A nanobody against a Photorhabdus penicillin-binding protein

This site on a Photorhabdus penicillin-binding protein posed a mixed chemical problem. A binder had to cover exposed hydrophobic side chains on the strands, satisfy polar groups along a strand and the adjoining loops, and accommodate a cluster of glutamates. All structures and binding effects described here were computed, not measured.

Target sequence: MPPLRVTFIPYNSLEDVDDVINNYINENPDVWDEPENNFGIITIIYNGDLTEHELENEVEGILEASVVVEPI

Starting nanobody: QVQLVESGGGLVQAGGTLKLSCAASGSISSILLMAWYRQAPGKQRELVASIFSDDGAGYADSVKGRFTISKDNAENTLYLRMNSLKPEDTAVYYCKAYLRRGRRAPQYWGQGTQVTVSS

Predicted starting complex, target first:
Amino acid sequence: MPPLRVTFIPYNSLEDVDDVINNYINENPDVWDEPENNFGIITIIYNGDLTEHELENEVEGILEASVVVEPI
Amino acid sequence: QVQLVESGGGLVQAGGTLKLSCAASGSISSILLMAWYRQAPGKQRELVASIFSDDGAGYADSVKGRFTISKDNAENTLYLRMNSLKPEDTAVYYCKAYLRRGRRAPQYWGQGTQVTVSS
Repeated sequence: MPPLRVTFIPYNSLEDVDDVINNYINENPDVWDEPENNFGIITIIYNGDLTEHELENEVEGILEASVVVEPI
Repeated sequence: QVQLVESGGGLVQAGGTLKLSCAASGSISSILLMAWYRQAPGKQRELVASIFSDDGAGYADSVKGRFTISKDNAENTLYLRMNSLKPEDTAVYYCKAYLRRGRRAPQYWGQGTQVTVSS
């Protein structure tokens, strides 16, 4: 399966989302790459078997952020 | 639907200054974050600077201290002031917006503006 990019955009610049994201990806470390945090834009590569739509539903709402899921 | 139009690119000598603009139009009230990306020939597009609607801003290490991102909410325009330009800053610069649509963040790109820094 080609990888998917998940991008989280926190609702404001003061959201501390790092711990939530790290806890989430560590529940399934085989399918998630290490996250990148680029000045509030958080990107994580998904290597598992979920489709775009399925992954959107899985990750929406895990933190105070809006999400984009897209193929690479 | 959002449209982004960049301007202000051009040719400048090393050490010089440019100011890029990105005019936003359309359904812009829901913009969550705006950003400048750049892509040099043969390289991947990279994030340069970002600014949240609450004015929180961040910068790539390669431009920190030289570039300033800002916005004018009255004119719905994003800016990038680039000082102390180097030849390695040569790239097409793209404006990007992420909107907040519930828990989704639809994204929009501008067409790009060329910046060329000669030695």

Numbering ran sequentially along each chain, without an antibody scheme. In the starting model, the binder's Leu32, Leu33 and Tyr98 gathered around target Ile9, while framework Leu47 lay against target Asn38, Phe39 and Ile41. CDR2 met the target loops carrying Ser13 and Phe39. CDR3 paired its backbone with target Val67 and reached target Glu56 and Glu60. Every mutation was made in the nanobody, and each variant was built from, and compared with, the best design so far.

1. Tyr59→Leu/Arg100→Lys changed a CDR2 residue that grazed target Phe39 and a CDR3 residue resting on target Tyr11. Predicted affinity increased, and both mutations were carried forward. Leu59 still only brushed the target's Phe39, and Lys100 offered its Tyr11 another long, positively charged side chain. The contacts were too similar to explain the gain.

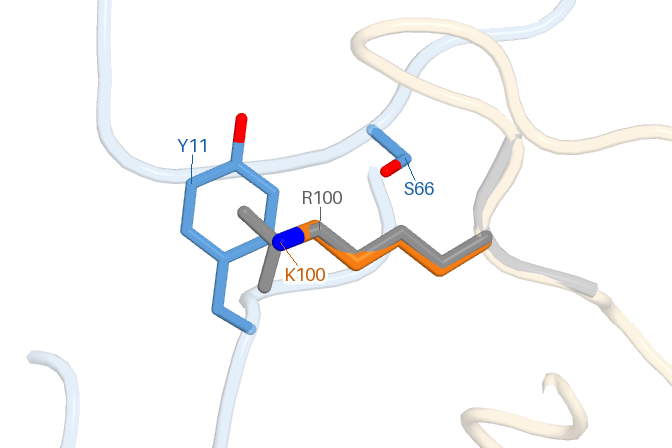
Arg100→Lys beside target Tyr11 and Ser66, with the old side chain gray, the new one orange and target residues blue. Each close-up shows one of several predicted models, with close polar atoms joined by dashes; the description keeps to bonds found in a majority of the models.

2. Phe52→Asn/Gly56→Arg/Tyr98→Phe altered two aromatic residues and a glycine. In CDR2, Phe52 had covered target Pro10, Asn12, Ser13 and Gly40, and Gly56 had skimmed target Ser13; in CDR3, Tyr98 had lain across target Thr7, Ile9 and Ile41. The variant underperformed badly in silico. No reliable binding geometry emerged, leaving the lost ring, the added bulk and the missing hydroxyl all possible causes.

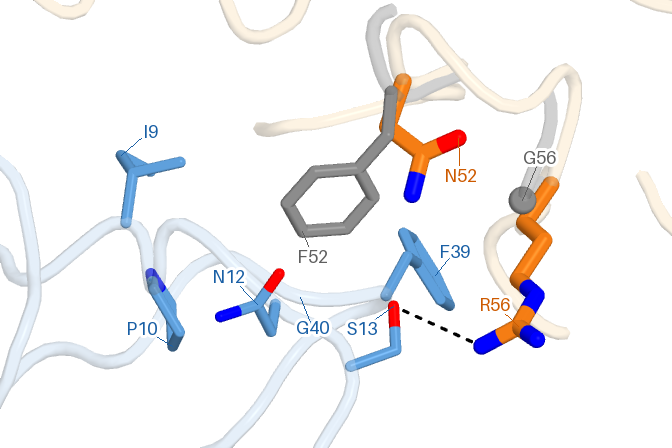
Phe52→Asn/Gly56→Arg near target Pro10, Asn12, Ser13 and Gly40.

3. Asp54→Asn/Gly58→Lys/Arg103→Thr redistributed charge across CDR2 and CDR3. Asp54 had hydrogen-bonded to the backbone and side chain of target Ser13, Gly58 had just reached target Phe39, and Arg103 had leaned on target Glu60 and Gly61 while pairing backbones with Val67. The predicted effect was strongly negative. The nanobody could not be placed with confidence. A neutral amide may have held the serine less well than a carboxylate, though the other mutations could also have contributed.

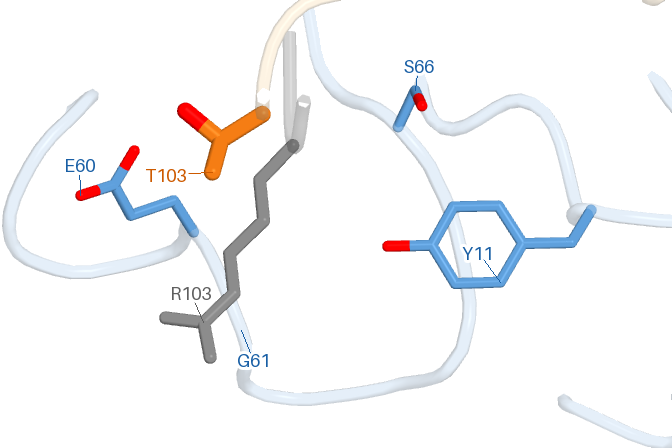
Arg103→Thr near target Glu60 and Gly61, overlaid on the earlier design's pose.

4. Leu32→Ser/Ser50→Gln/Phe52→Leu involved CDR1, where Leu32 touched target Ile9, Pro10 and Tyr11, and CDR2, where Ser50 hydrogen-bonded to the backbone of target Phe39 and Phe52 covered the target's Ser13 loop. Predicted affinity decreased sharply, and the binding mode became uncertain. Serine plausibly left hydrophobic surface uncovered, and glutamine may have been too long for the original hydrogen bond.

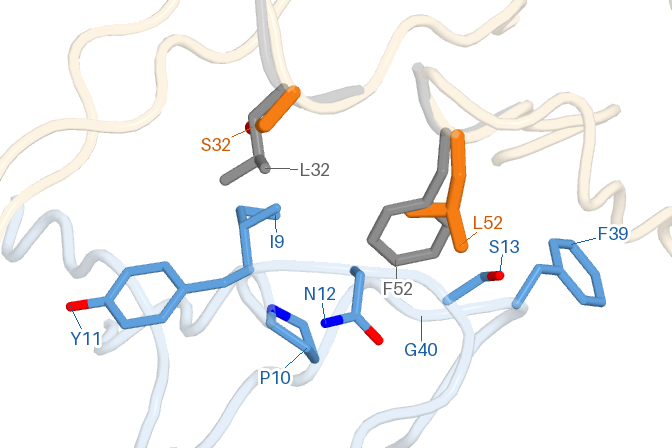
Leu32→Ser/Phe52→Leu near target Ile9, Tyr11 and Ser13, overlaid on the earlier design's pose.

5. Asp54→Asn/Arg104→Gly neutralized the partner of target Ser13 and removed the CDR3 side chain that formed salt bridges with target Glu56 and Glu60. In silico, this variant underperformed by a wide margin. Asn54 made no lasting contact, and Phe52 slipped off target Pro10 and Asn12. Gly104 paired backbones with target Val67, and the binder's Leu99 and Arg101 backbones bonded to target Ser66, but these apparently could not replace the interactions of the charged groups.

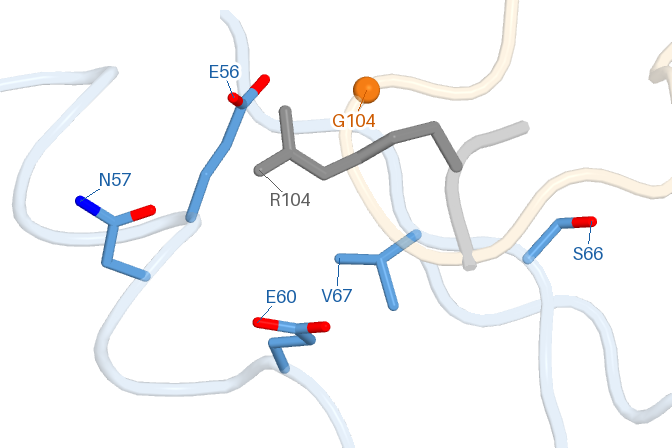
Arg104→Gly with target Glu56, Glu60, Ser66 and Val67.

6. Asp54→Asn/Leu59→Ala/Lys100→Asp combined the same amide substitution at target Ser13 with a shorter side chain near target Phe39 and a charge reversal at target Tyr11. Predicted affinity fell steeply. There was no dependable complex to inspect. Asn54 was a recurring suspect, although bringing Asp100 toward an acidic target may also have been costly.

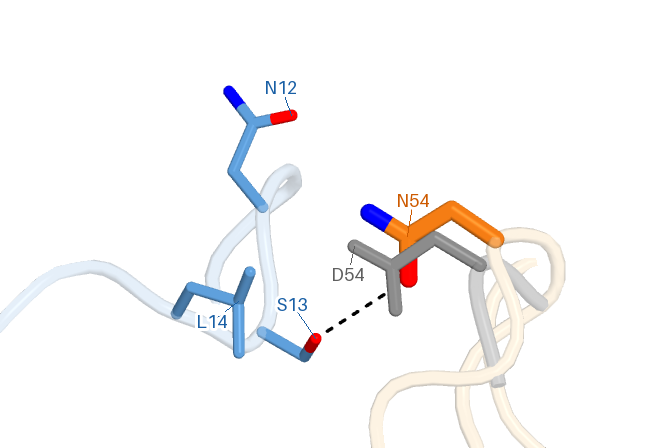
Asp54→Asn beside target Asn12, Ser13 and Leu14.

7. Leu33→Phe/Phe52→Pro/Arg104→Phe reached into every CDR. Leu33 had nestled against target Ile9 and Ile41, Phe52 against the target's Ser13 loop, and Arg104 against its Glu56 and Glu60. The predicted effect was large and negative, with no well-defined complex. Crowding at the isoleucines, a proline-distorted CDR2 and the loss of the salt bridges were all plausible explanations.

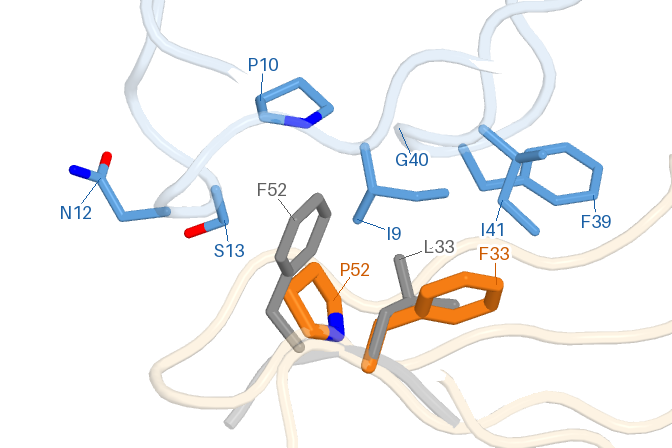
Leu33→Phe/Phe52→Pro near target Ile9, Ser13 and Ile41, overlaid on the earlier design's pose.

8. Phe52→Leu/Gly56→Tyr/Ala105→Thr changed two neighbors of target Ser13, plus a CDR3 alanine that sat against target Ser66 and Val67 and paired backbones with the latter. The variant greatly underperformed in silico. Leu52 and Tyr56 both touched target Ser13, and Thr105 touched target Ser66 and Val68 but lost the backbone pairing. The binder's Gly102 also lost its bond to target Ser66, suggesting that the branched threonine had shifted CDR3 against the strand.

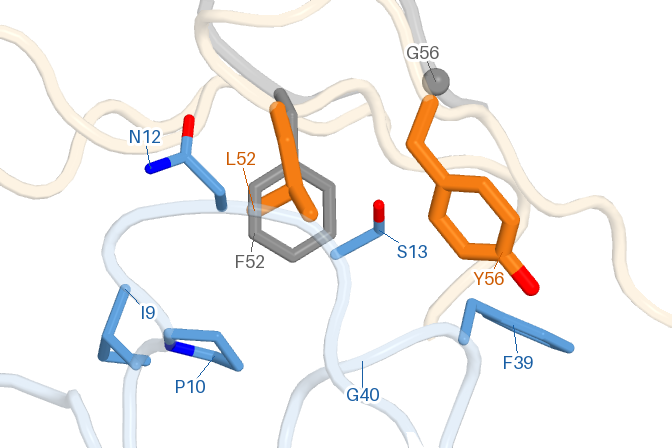
Phe52→Leu/Gly56→Tyr with target Pro10, Asn12 and Ser13.

9. Leu32→Trp/Arg104→Ser enlarged the residue on target Ile9, Pro10 and Tyr11 and shortened the one reaching target Glu56 and Glu60. A large decrease in predicted affinity followed, and the nanobody's position was unresolved. Serine could not supply a salt bridge, and the indole may have been too large for the leucine's space.

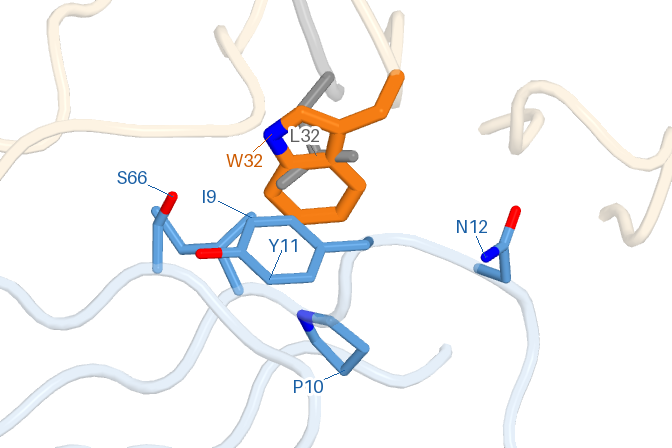
Leu32→Trp beside target Ile9, Pro10 and Tyr11.

10. Leu33→Ala/Tyr98→Lys/Gln107→Asn replaced two residues covering target Ile9 and Ile41 and shortened the CDR3 amide that hydrogen-bonded to target Glu70. The predicted effect was severely negative. No trustworthy arrangement was found, but removing nonpolar cover and putting a charge beside the isoleucines probably suited this patch poorly.

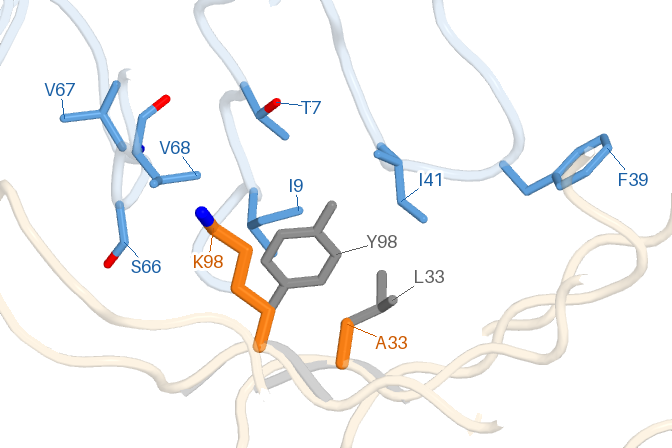
Leu33→Ala/Tyr98→Lys near target Thr7, Ile9 and Ile41, overlaid on the earlier design's pose.

11. Leu32→Val/Tyr98→Ile/Ala105→Trp put beta-branched residues at two positions touching target Ile9 and an indole where alanine met target Ser66 and Val67. This combination underperformed heavily in silico and gave no clear binding mode. Tryptophan may have obstructed the close approach needed for backbone pairing, while the shorter side chains may have covered the isoleucine less well.

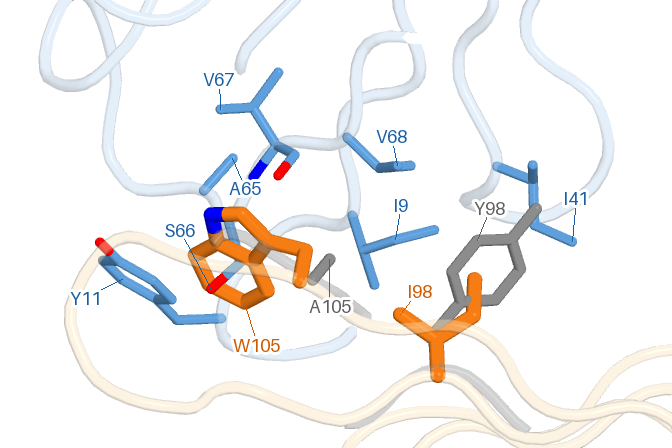
Tyr98→Ile/Ala105→Trp near target Ile9, Ser66 and Val67, overlaid on the earlier design's pose.

12. Leu59→Tyr/Gly102→Leu/Ala105→Leu restored the tyrosine at the fringe of target Phe39 and enlarged two CDR3 residues whose backbones bonded to target Ser66 and Val67, respectively. Predicted affinity decreased greatly, and the geometry was left in doubt. Since the starting interface had accommodated Tyr59, the leucines were the likelier cause, perhaps through crowding or the loss of glycine's flexibility.

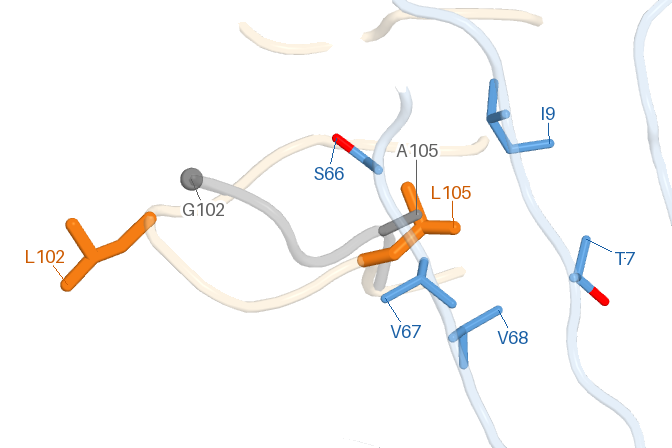
Gly102→Leu/Ala105→Leu near target Ser66, Val67 and Val68, overlaid on the earlier design's pose.

13. Leu59→Ser/Arg104→Lys/Pro106→Ala changed the marginal contact with target Phe39, the cation facing target Glu56 and Glu60, and a CDR3 proline with no persistent contact. The variant outperformed its parent in silico and became the best design so far. Lys104 kept the salt bridge to target Glu56, lost that to Glu60, and bonded through its backbone to target Ser66. Ser59 stayed peripheral and Ala106 stayed off the target. Removing proline might have let the loop settle, but no mutation could be credited individually.

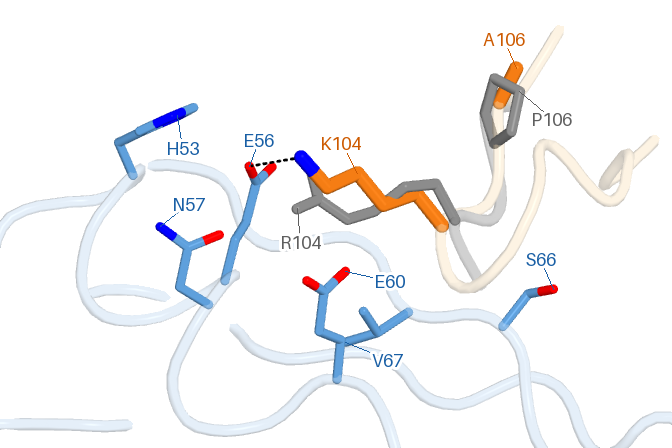
Arg104→Lys/Pro106→Ala with target Glu56, Glu60 and Ser66.

14. Phe52→Val/Gly56→Ser/Tyr98→Arg altered the CDR2 pair beside target Ser13 and the ring now resting on target Thr7 and Ile9. The effect on predicted binding was strongly negative. No convincing complex formed in the model. As with lysine in variant 10, a flexible cation at binder position 98 seemed a poor substitute for a ring on a largely nonpolar surface.

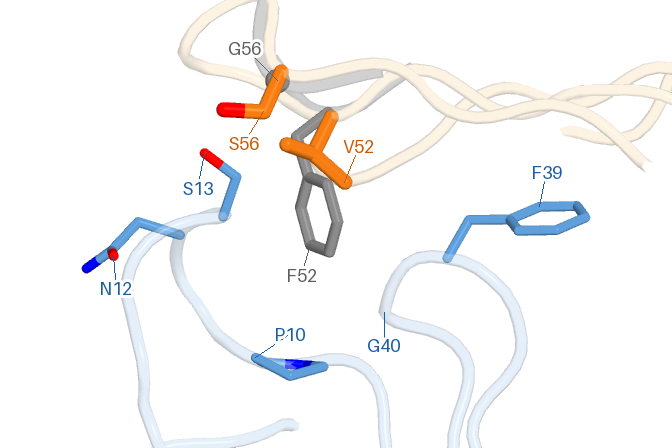
Phe52→Val/Gly56→Ser near target Pro10, Asn12 and Ser13, overlaid on the earlier design's pose.

15. Tyr98→Leu/Arg103→His replaced that same ring on target Thr7 and Ile9, along with the arginine lying on target Glu60 and Gly61. Predicted affinity dropped sharply. His103 preserved the arginine's contacts and added a hydrogen bond to target Tyr11, but Leu98 reached only target Ile9. The binder's Leu47 also lost target Ile41, and its Ser50 lost target Phe39, suggesting that the tyrosine had helped to seat this whole face.

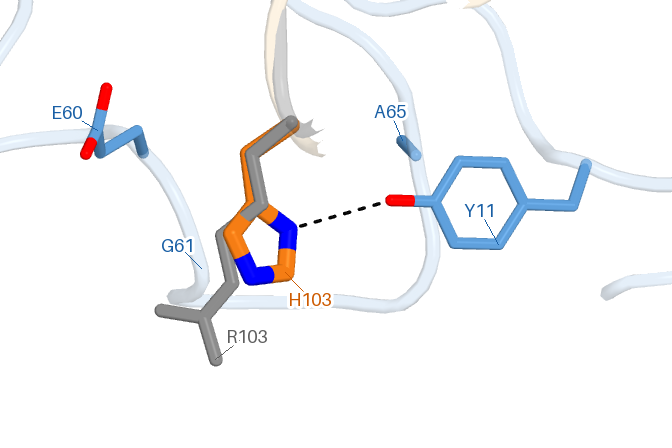
Arg103→His beside target Tyr11, Glu60 and Gly61.

16. Phe52→Leu/Lys100→Arg/Lys104→Arg removed the ring on the target's Ser13 loop and restored arginines where lysines met target Tyr11 and Glu56. Predicted affinity was essentially unchanged, and the mutations were not kept. Leu52 touched only target Ser13, Arg100 stayed on target Tyr11, and Arg104 regained target Glu60 and hydrogen-bonded to Asn57. Gains and losses may have cancelled, or the ring may have contributed little. Either way, Leu52 alone seemed unlikely to explain variants 4 and 8.

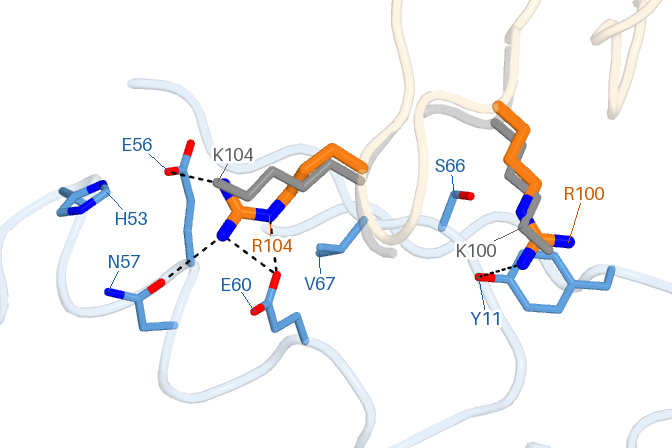
Lys100→Arg/Lys104→Arg with target Tyr11, Glu56, Asn57 and Glu60.

17. Ser50→Ile/Phe52→His/Ser59→Asp was confined to CDR2, changing the hydroxyl bonded to the backbone of target Phe39, the ring over the target's Ser13 loop, and a serine at the interface rim. The predicted effect was negative, though less so than in the earlier losses. Ile50 pressed against target Phe39 without a hydrogen bond, and Leu47 lost target Ile41. His52 touched target Ser13 and bonded to the backbone of Pro10, which apparently did not compensate. The added negative charge may also have been unfavorable.

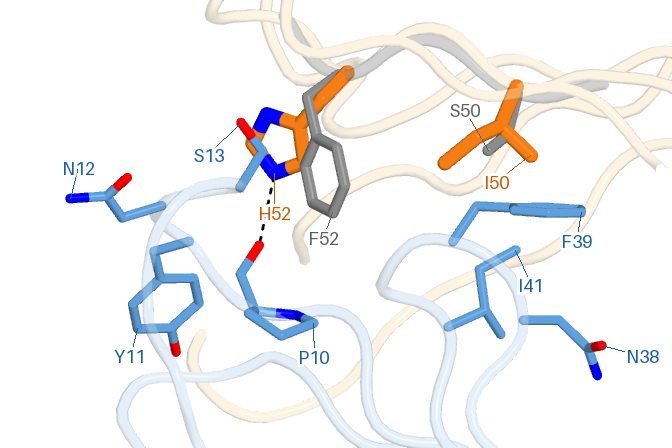
Ser50→Ile/Phe52→His near target Pro10, Ser13 and Phe39.

18. Phe52→Ala/Asp55→Gly/Lys104→Arg cut back the ring on target Pro10, Asn12, Ser13 and Gly40, removed a CDR2 carboxylate with no stable contact, and exchanged the cation at target Glu56. Predicted affinity increased, and all three mutations were kept. Ala52 scarcely reached target Ser13, and Gly55 remained off the target. Arg104 bridged target Glu56 and Glu60 and bonded to Asn57, while the binder's Gly102 backbone gained a bond to target Tyr11. The same arginine contacts had brought no net gain in variant 16, so a smaller, less acidic CDR2 probably contributed.

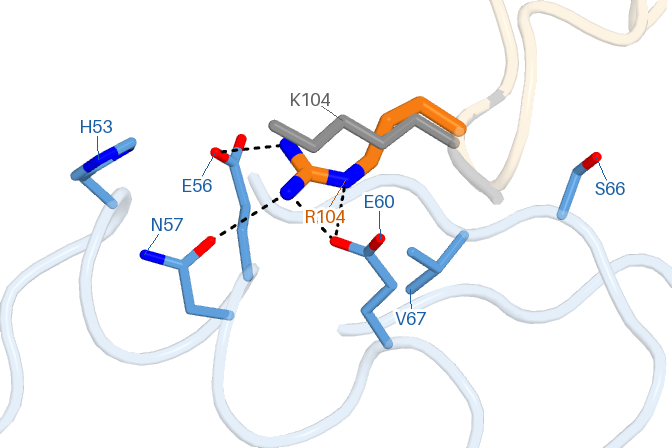
Lys104→Arg beside target Glu56, Asn57, Glu60 and Ser66.

Variant 18 was the best design overall. It carried Phe52→Ala/Asp55→Gly/Tyr59→Ser/Arg100→Lys/Pro106→Ala, with position 104 back at its original arginine. It far outperformed the starting nanobody in silico, and its interface was predicted with confidence.

Final nanobody: QVQLVESGGGLVQAGGTLKLSCAASGSISSILLMAWYRQAPGKQRELVASIASDGGAGSADSVKGRFTISKDNAENTLYLRMNSLKPEDTAVYYCKAYLKRGRRAAQYWGQGTQVTVSS

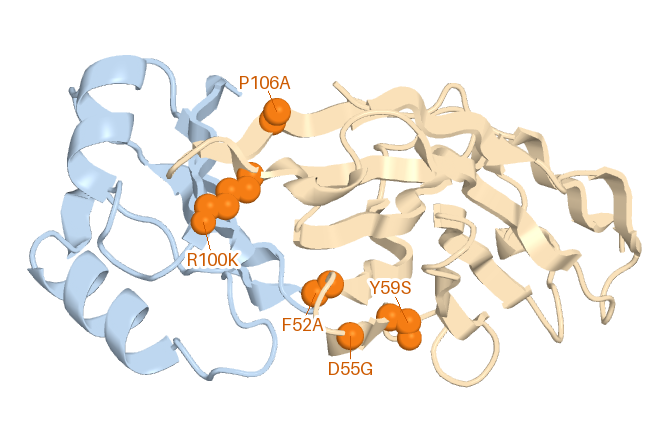
The final complex, with the target pale blue, the binder pale orange and side chains that differ from the start as orange spheres.

Taken together, the predictions favored hydrophobic cover over target Ile9 and Ile41, supplied by the binder's Leu32, Leu33, Leu47 and Tyr98. Around it they favored specific polar partners: a small hydroxyl at binder position 50 for the backbone of target Phe39, aspartate at 54 for target Ser13, and arginine or lysine at both 100 and 104, for target Tyr11 and the glutamates respectively. Along target Ser66 and Val67, the CDR3 backbone supplied the hydrogen bonds, and the favored designs kept small Gly102 and Ala105 alongside Arg103. Binder position 52 needed no aromatic ring despite its broad initial contacts, and position 59 accepted quite different side chains.

The predictions disfavored variants that replaced the binder's Tyr98, resized Leu32 or Leu33, neutralized position 54 or 104, or added bulk at 50, 102 or 105. Because mutations always came in groups, each of these preferences remained an inference. The predicted gains all came with the hydrophobic center, the backbone pairing and the charged anchors preserved, and with smaller side chains around them.